The target is the sulfurtransferase complex subunit TusB from Candidatus Lokiarchaeota.

Target sequence: MGKKVLYFITSEDITGVELASEHTEEDAVTILLLQNAVYFANKTNKMVSNALDKNITIVANKEDIEVRGIKNFISDKIKLIAYDEVVDLIFANDTIINM

Starting nanobody, numbered sequentially along the chain: EVQLVESGGGLVQPGGSLRLSCAASGRISSIFMEAWYRQAPGKGRELVAGIDDDGLTNYADSVKGRFTISRDNAKNTLYLQMNSLRPEDTAVYYCVAFILRPLKVIPGAKIIKPYWGQGTLVTVSS

Predicted complex (target, then binder):
Amino acid sequence: MGKKVLYFITSEDITGVELASEHTEEDAVTILLLQNAVYFANKTNKMVSNALDKNITIVANKEDIEVRGIKNFISDKIKLIAYDEVVDLIFANDTIINM
Amino acid sequence: EVQLVESGGGLVQPGGSLRLSCAASGRISSIFMEAWYRQAPGKGRELVAGIDDDGLTNYADSVKGRFTISRDNAKNTLYLQMNSLRPEDTAVYYCVAFILRPLKVIPGAKIIKPYWGQGTLVTVSS
């Protein structure tokens, strides 16, 4: 079993999601979408479906989605997590990378 | 190295107020997120309040409307204003800062490192 790696994606720049999607499959990868990166969680975004095909877990911050008013557009395959769950994820992972 | 030092705890009667401070010192590059946690006797540690680098704040339901988290960037100090205190707020309060460090091997990437304070005791009792 490899390492648990958490990608904190905070911008709309696709580079962070691409890096996470190219991560070795030996590691357990989670993508957490925060701030403006929550826009990646749109139902129609191919980057999300591509990452899910690689068994990457994708979650998004509930508060960031709510303040942006986009809840109705979010893929149902992405779990919305609260602030306390974000902190729990940080402590549950071996490496935390921000893009 | 980063050090966090909490202060402002003490004994207060129900309904009273306290202001906790968490002063950060050392090699502070960028702070992504800060929070207050508390741990009551015989209970697990729980998140009380958090603030991110955008200033977005979050509170546990049990403290909403009574507690306010804030940050003074000039002093590198995190605050927790606690009003309308109740006996169930009795706990050791800890601050945590999640600090960004450059990850040189990947341009634009950073690694997140958590740093904890030592805690300050708040007792709410008649």
């Amino acid at each position: 079993m490899g390492k648990k790696v958490l990608y904190f994606i905070t911008s709309e720049d696709i580079t962070g999601v691409e890096l996470a999607s190219e991560h070795t499959e030996e590691d357990a990868v989670t993508i957490l979408l925060l701030q403006n990166a929550v826009y990646f969680a749109n139902k129609t975004n191919k980057m999300v479906s591509n990452a899910l095909d690689k068994n990457i877990t994708i979650v998004a911050n509930k508060e960031d989605i709510e303040v942006r008013g986009i809840k109705n557009f979010i893929s149902d395959k992405i779990k919305l997590i609260a602030y306390d769950e974000v902190v729990d994820l940080i402590f549950a992972n071996d490496t935390i990378i921000n893009m | 190295e980063v050090q966090l030092v909490e202060s402002g705890g003490g004994l207060v009667q129900p309904g009273g107020s306290l202001r906790l401070s968490c002063a950060a010192s050392g090699r502070i590059s960028s702070i992504f997120m800060e929070a207050w946690y508390r741990q009551a006797p015989g209970k697990g540690r729980e998140l009380v309040a958090g603030i991110d680098d955008d200033g977005l704040t979050n509170y546990a339901d049990s403290v909403k409307g009574r507690f306010t988290i804030s940050r003074d960037n000039a002093k590198n100090t995190l605050y927790l204003q606690m009003n309308s205190l109740r006996p169930e707020d009795t706990a050791v309060y800890y601050c945590v800062a999640f600090i960004l460090r450059p990850l040189k091997v990947i341009p634009g990437a950073k690694i997140i490192k958590p740093y904890w304070g030592q805690g300050t005791l708040v007792t709410v009792s008649s």

All structures and outcomes here come from computation, and none has been measured at the bench.

## Mutant 1: D54E

D54E, in CDR2, is predicted to be helpful. The binder's Asp54 only grazes target Gln35, whereas glutamate rests against it and forms a salt bridge with target Arg68. The extra reach probably gains more than it costs in approaching the target's like-charged Asp64. This mutant becomes the baseline.

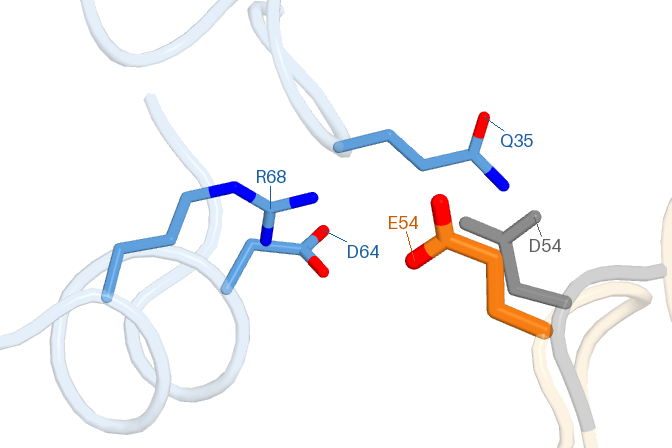
D54E, with the old side chain in gray, the new one in orange, and target Gln35, Asp64 and Arg68 in blue. In every panel, a dashed line is a polar contact in that particular model; a bond that most other predictions lack is treated as absent in the text.

## Mutant 2: D53F, E54T, I111L

Combining D53F and E54T in CDR2 with I111L in CDR3 is far inferior by the score. The nanobody can no longer be placed reliably. Losing the hydrogen bond from its Asp53 to target Gln35, along with the new salt bridge, is a plausible cause, though no swap is isolated.

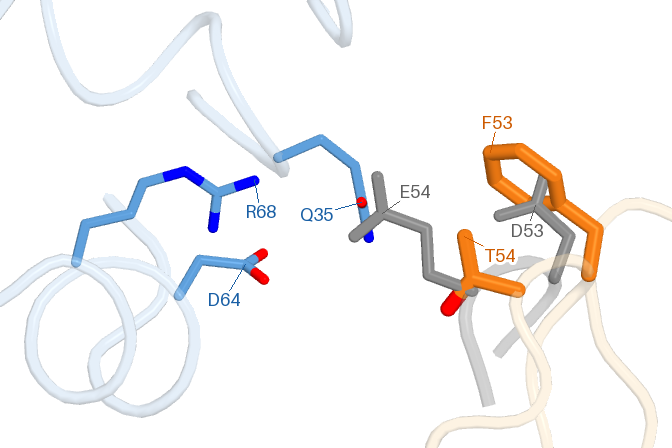
E54T and D53F beside target Gln35, Asp64 and Arg68.

## Mutant 3: D52K

The CDR2 swap D52K is predicted to be very harmful. Binder Asp52 lies near target Asp64, so reversing its charge looks attractive, yet no dependable complex emerges. The contacts do not explain why.

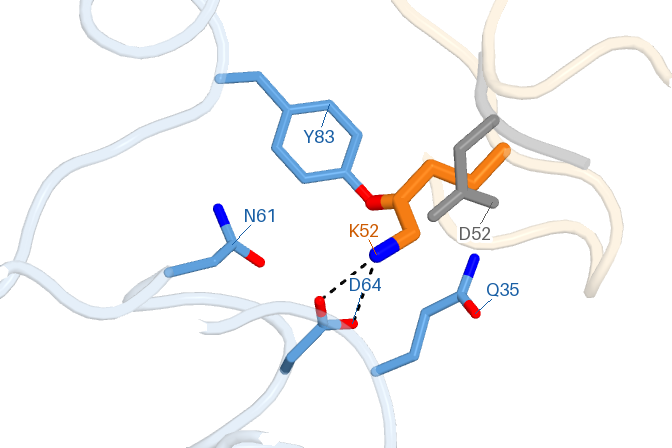
D52K with target Gln35, Asn61, Asp64 and Tyr83.

## Mutant 4: E54N, A109E, I112M

E54N in CDR2, with A109E and I112M in CDR3, is far inferior by the score, and the binding geometry becomes uncertain. Asparagine cannot keep the salt bridge to target Arg68, and methionine may fit poorly where binder Ile112 meets target Phe8, Ile96 and Asn98. The added charge at binder position 109 could also contribute.

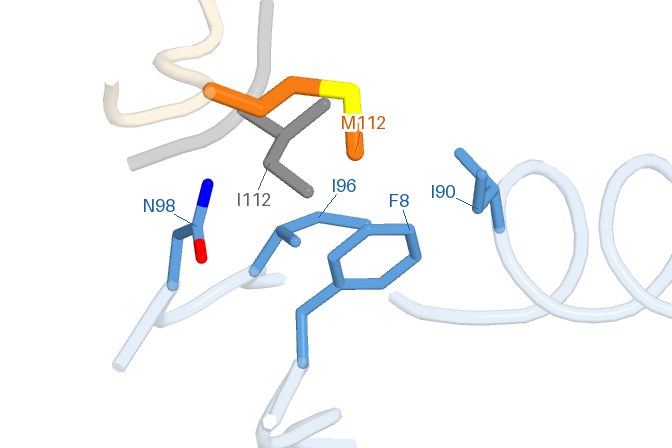
I112M among target Phe8, Ile90, Ile96 and Asn98.

## Mutant 5: A109T

A109T, in CDR3, is predicted to be harmless. Threonine lies against target Ile97 and Met99, which alanine only brushes, and binder Met33 picks up target Val86. The added contact brings no clear advantage, so the baseline keeps alanine.

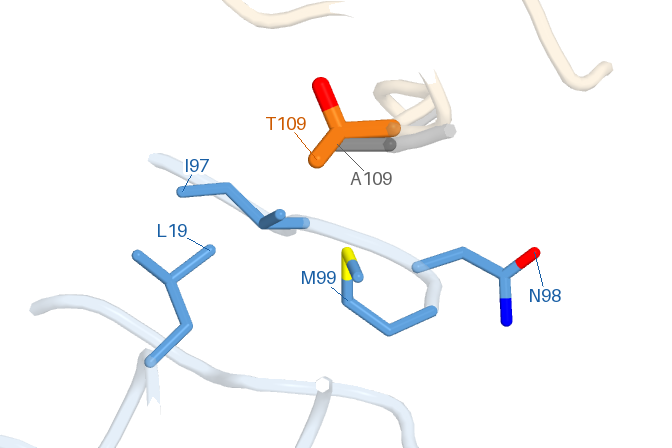
A109T near target Leu19, Ile97, Asn98 and Met99.

## Mutant 6: G50A, D52Q

Together, the CDR2 swaps G50A and D52Q are predicted to be very harmful. Binder position 50 still only skims target Tyr83, while the new glutamine leans on that ring. However, binder Glu34 and Ile51 lose their backbone hydrogen bonds to the same tyrosine, and binder Asp53 loses its bond to target Gln35. Perhaps the original residues support a loop shape that permits these bonds.

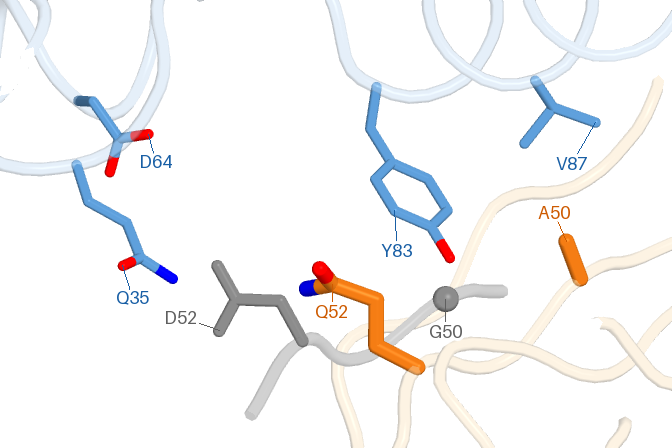
D52Q and G50A with target Gln35, Asp64, Tyr83 and Val87.

## Mutant 7: F98Y, L100F

The CDR3 pair F98Y and L100F is far inferior by the score and yields no trustworthy model. In the baseline, binder Phe98 sits on target Val87, Ile90 and Phe91, and binder Leu100 meets target Asn98. A hydroxyl may be unwelcome on that hydrophobic helix face, or the enlarged side chains may crowd the interface.

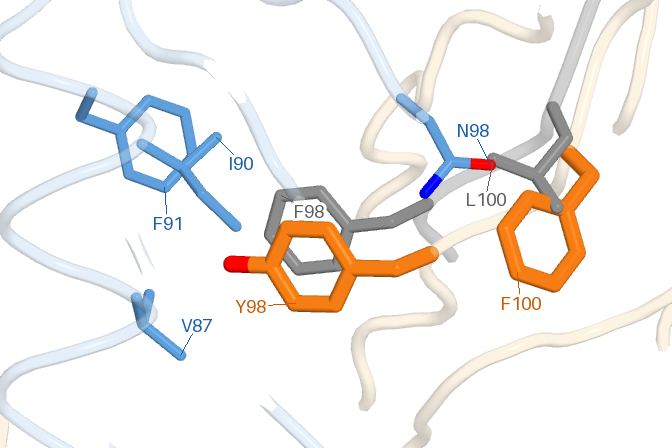
F98Y and L100F facing target Val87, Ile90, Phe91 and Asn98.

## Mutant 8: F98I, I112V

F98I with I112V, both in CDR3, is far superior by the score and becomes the baseline. Binder Ile98 retains only target Ile90. Binder Val112 keeps the contacts with target Phe8, Ile96 and Asn98, including the main-chain hydrogen bond to Ile96.

Elsewhere, binder Met33, Leu56 and Val96 now reach target Val86, Val67 and Phe91, respectively. Smaller side chains may let the whole surface settle better, but the credit belongs to the pair.

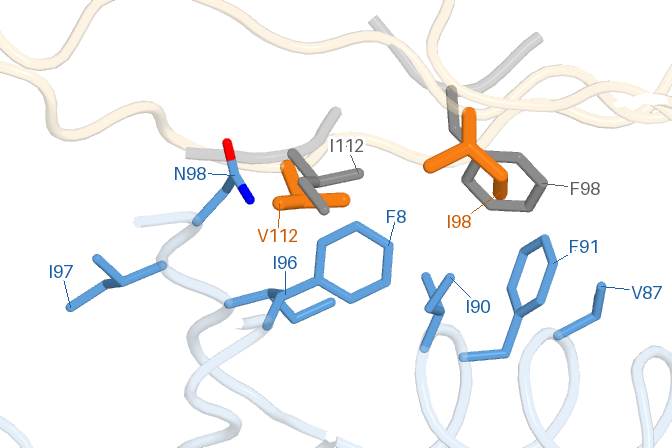
I112V and F98I with target Phe8, Val87, Ile90, Phe91, Ile96 and Asn98.

## Mutant 9: F32R

In CDR1, F32R is predicted to be harmful. The phenyl ring covers target Phe8, Thr10, Leu34 and Gln35. Arginine keeps target Phe8 and Thr10 and hydrogen-bonds to Gln35 and Asn98, but loses Leu34. Those bonds apparently do not repay putting a charge on a largely nonpolar patch.

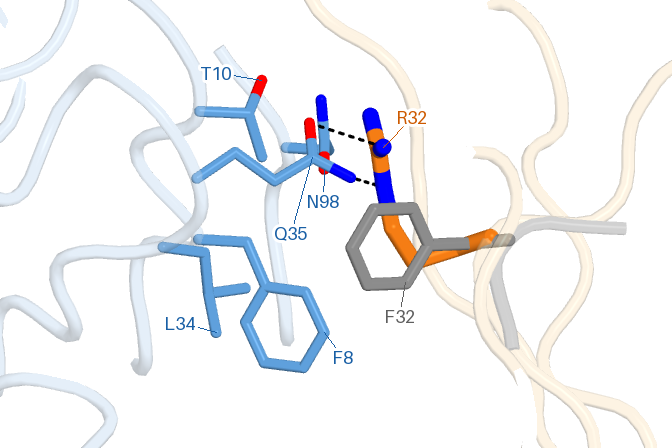
F32R beside target Phe8, Thr10, Leu34, Gln35 and Asn98.

## Mutant 10: M33F, N58T, K110R

M33F, N58T and K110R, one in each CDR, are jointly predicted to be helpful and are carried forward. Binder Phe33 stays on target Tyr83 and trades Val86 for Val87. Binder Thr58 hydrogen-bonds to target Glu63, where asparagine simply lay against Glu63 and Tyr83. Binder Arg110 keeps the main-chain bond to target Asn98 and adds packing there.

Collectively, these gains seem to outweigh the loss of the backbone bonds from binder Glu34 and Ile51 to target Tyr83, and of binder Val96's contact with target Phe91.

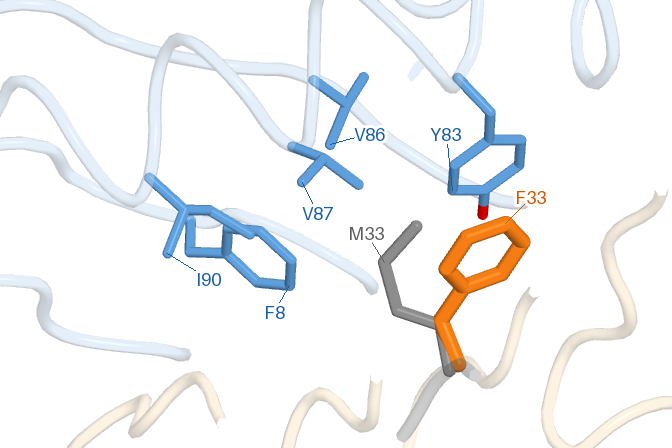
M33F with target Phe8, Tyr83, Val86, Val87 and Ile90.

## Mutant 11: E34M, I111E

E34M in CDR1 plus I111E in CDR3 is predicted to be harmless. Neither residue at binder position 34 engages the target steadily, and position 111 only grazes target Ile96 either way, which likely explains the tolerance. Binder Thr58 adds packing against target Glu63, but the baseline stands.

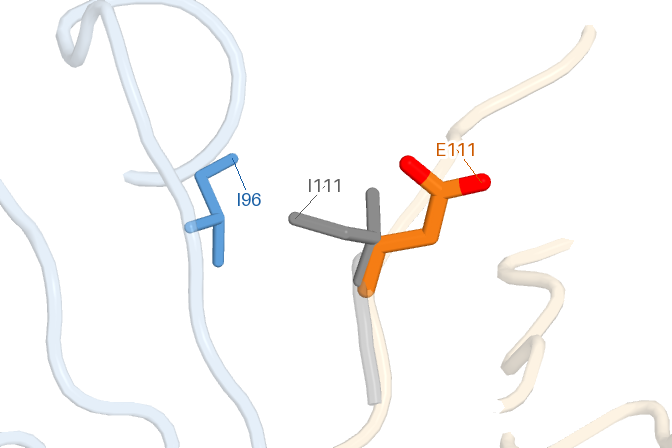
I111E next to target Ile96.

## Mutant 12: F32L, R110Q

By the score, F32L in CDR1 with R110Q in CDR3 is far inferior. Binder Phe32 by now spans target Phe8, Thr10, Leu34, Gln35 and Tyr83, whereas leucine reaches only Phe8. Binder Gln110 preserves the main-chain bond to target Asn98 and gains further hydrogen bonding there, so the missing ring is the likelier cause.

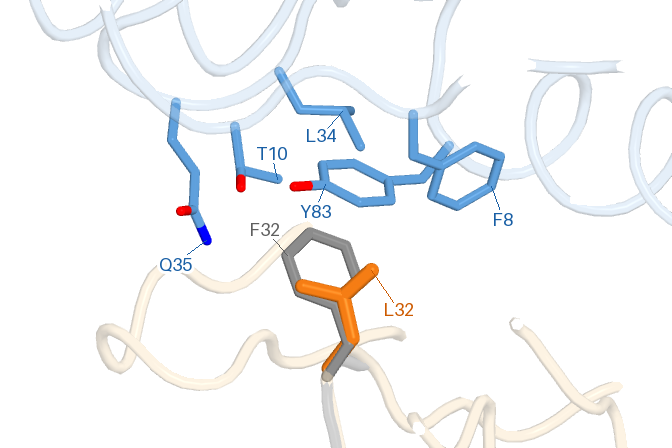
F32L among target Phe8, Thr10, Leu34, Gln35 and Tyr83.

## Mutant 13: F32N, V112L, P114N

F32N in CDR1, with V112L and P114N in CDR3, is predicted to be very harmful and leaves no reliable structure to inspect. Polar side chains replace both the binder's Phe32 and its Pro114, which rests on target Ile90 and Phe91. Lost hydrophobic contact is a reasonable guess, although leucine may also crowd target Phe8 and Ile96.

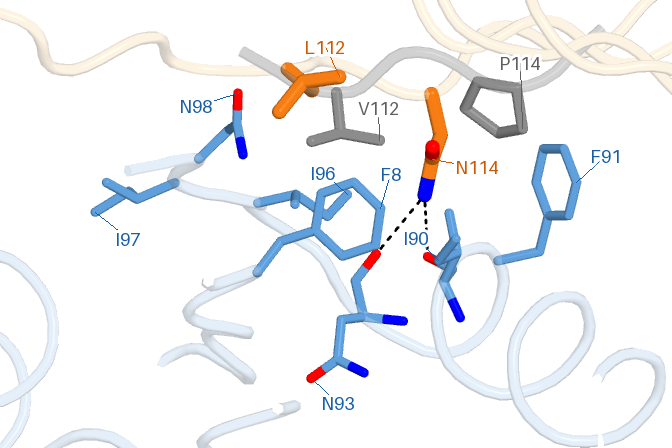
V112L and P114N near target Phe8, Ile90, Phe91, Ile96 and Asn98.

## Mutant 14: I98L, I106V, A109Q

The CDR3 swaps I98L, I106V and A109Q come out about level by the score and are not kept. Leucine still meets target Ile90, valine lets go of target Leu19, and glutamine adds target Ile97 to the existing Met99 contact. Gains and losses, here and elsewhere in the interface, may roughly cancel.

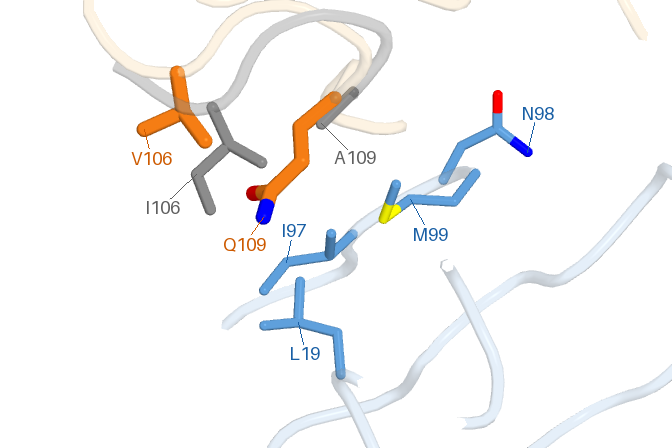
A109Q and I106V with target Leu19, Ile97, Asn98 and Met99.

## Mutant 15: L100F

On its own, L100F in CDR3 is predicted to be harmless. The ring keeps target Asn98 and adds Phe8 without clear benefit, so leucine stays. This casts suspicion on the tyrosine or the combined bulk in mutant 7, although the baseline has changed since then.

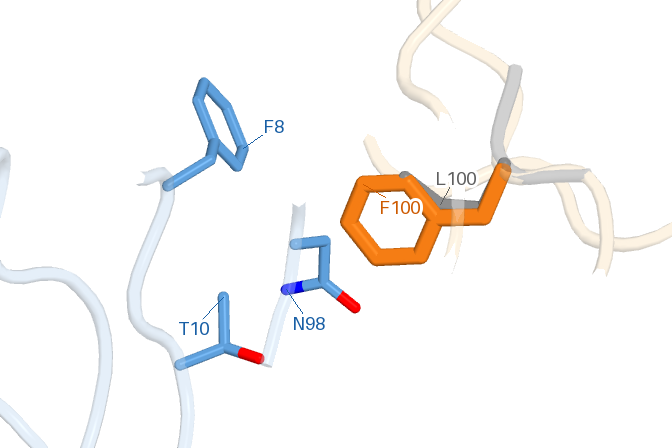
L100F beside target Phe8, Thr10 and Asn98.

## Mutant 16: F33H, D52S, T58S

F33H in CDR1 with D52S and T58S in CDR2 is far inferior by the score. Histidine holds target Tyr83 but loses Val87. The serines merely skim that tyrosine, and the hydrogen bond to target Glu63 disappears. Any of these swaps could be responsible, though every mutant replacing binder Asp52 has fared badly.

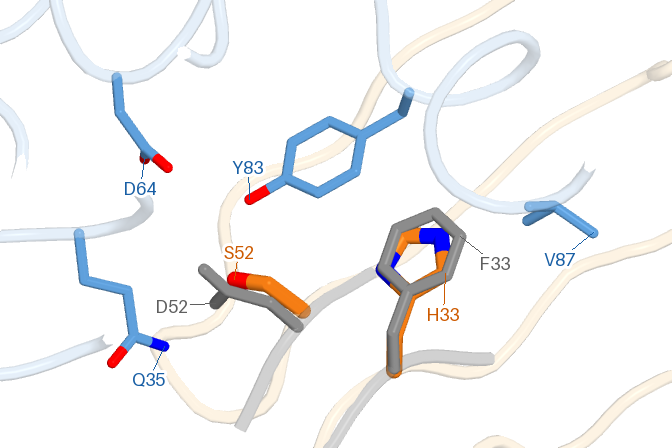
F33H and D52S with target Gln35, Asp64, Tyr83 and Val87.

## Mutant 17: I106M, P114F

I106M and P114F, in CDR3, are predicted to be harmless. Methionine loosens the contact with target Leu19, while phenylalanine keeps target Phe91 and exchanges Ile90 for Val87. Binder Phe33 loses that valine and binder Ile98 gains target Phe8, so the packing seems merely redistributed. Neither swap is kept.

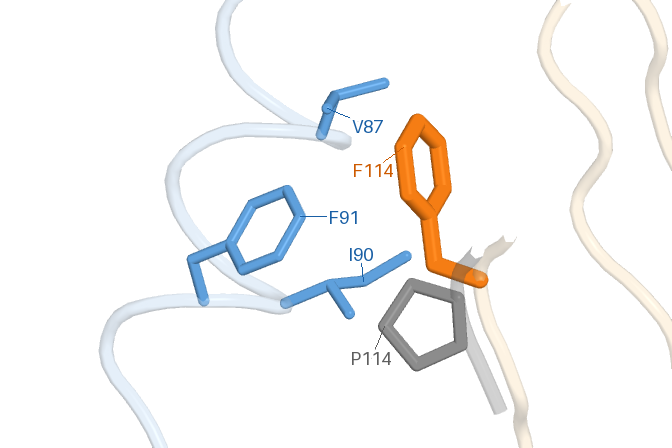
P114F facing target Val87, Ile90 and Phe91.

## The resulting design

The best design is mutant 10, carrying M33F, D54E, N58T, F98I, K110R and I112V. It is far superior to the start by the score, and its interface is predicted with confidence.

Final sequence: EVQLVESGGGLVQPGGSLRLSCAASGRISSIFFEAWYRQAPGKGRELVAGIDDEGLTTYADSVKGRFTISRDNAKNTLYLQMNSLRPEDTAVYYCVAIILRPLKVIPGARIVKPYWGQGTLVTVSS

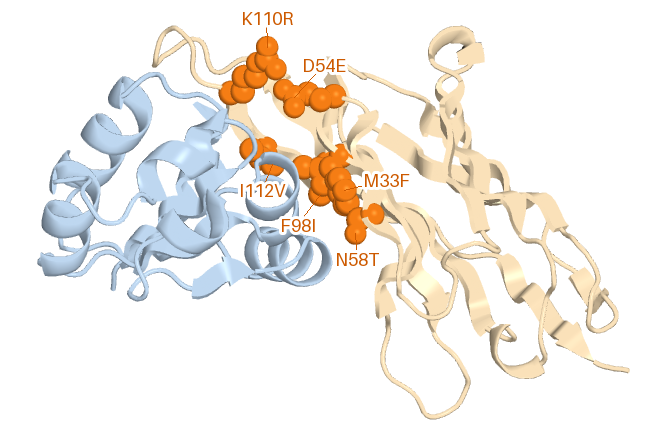
The final complex, with the target pale blue, the binder pale orange and the changed side chains as orange spheres.

## What TusB wants from a binder

The predictions favor hydrophobic cover over the target's strand residues Phe8, Leu34 and Ile96 and its helix face from Tyr83 to Phe91. On the binder, that means phenylalanine at 32 and modest aliphatic side chains at 98 and 112, with framework Tyr37, Leu47 and Trp116 lining the helix. Binder Phe33, Thr58 and Arg110 are favored as a group, and the backbone at 110 and 112 pairs with the target's terminal strand.

In CDR2, the predictions favor an acidic run: Asp52 despite the nearby like charge, Asp53 bonding to target Gln35, and glutamate over aspartate at 54. Binder positions 34, 100, 106, 109, 111 and 114 tolerate some swaps without gain. The models argue against replacing the binder's Phe32 or Asp52 and, less directly, against polar groups at its hydrophobic contacts or extra bulk at 98 and 112.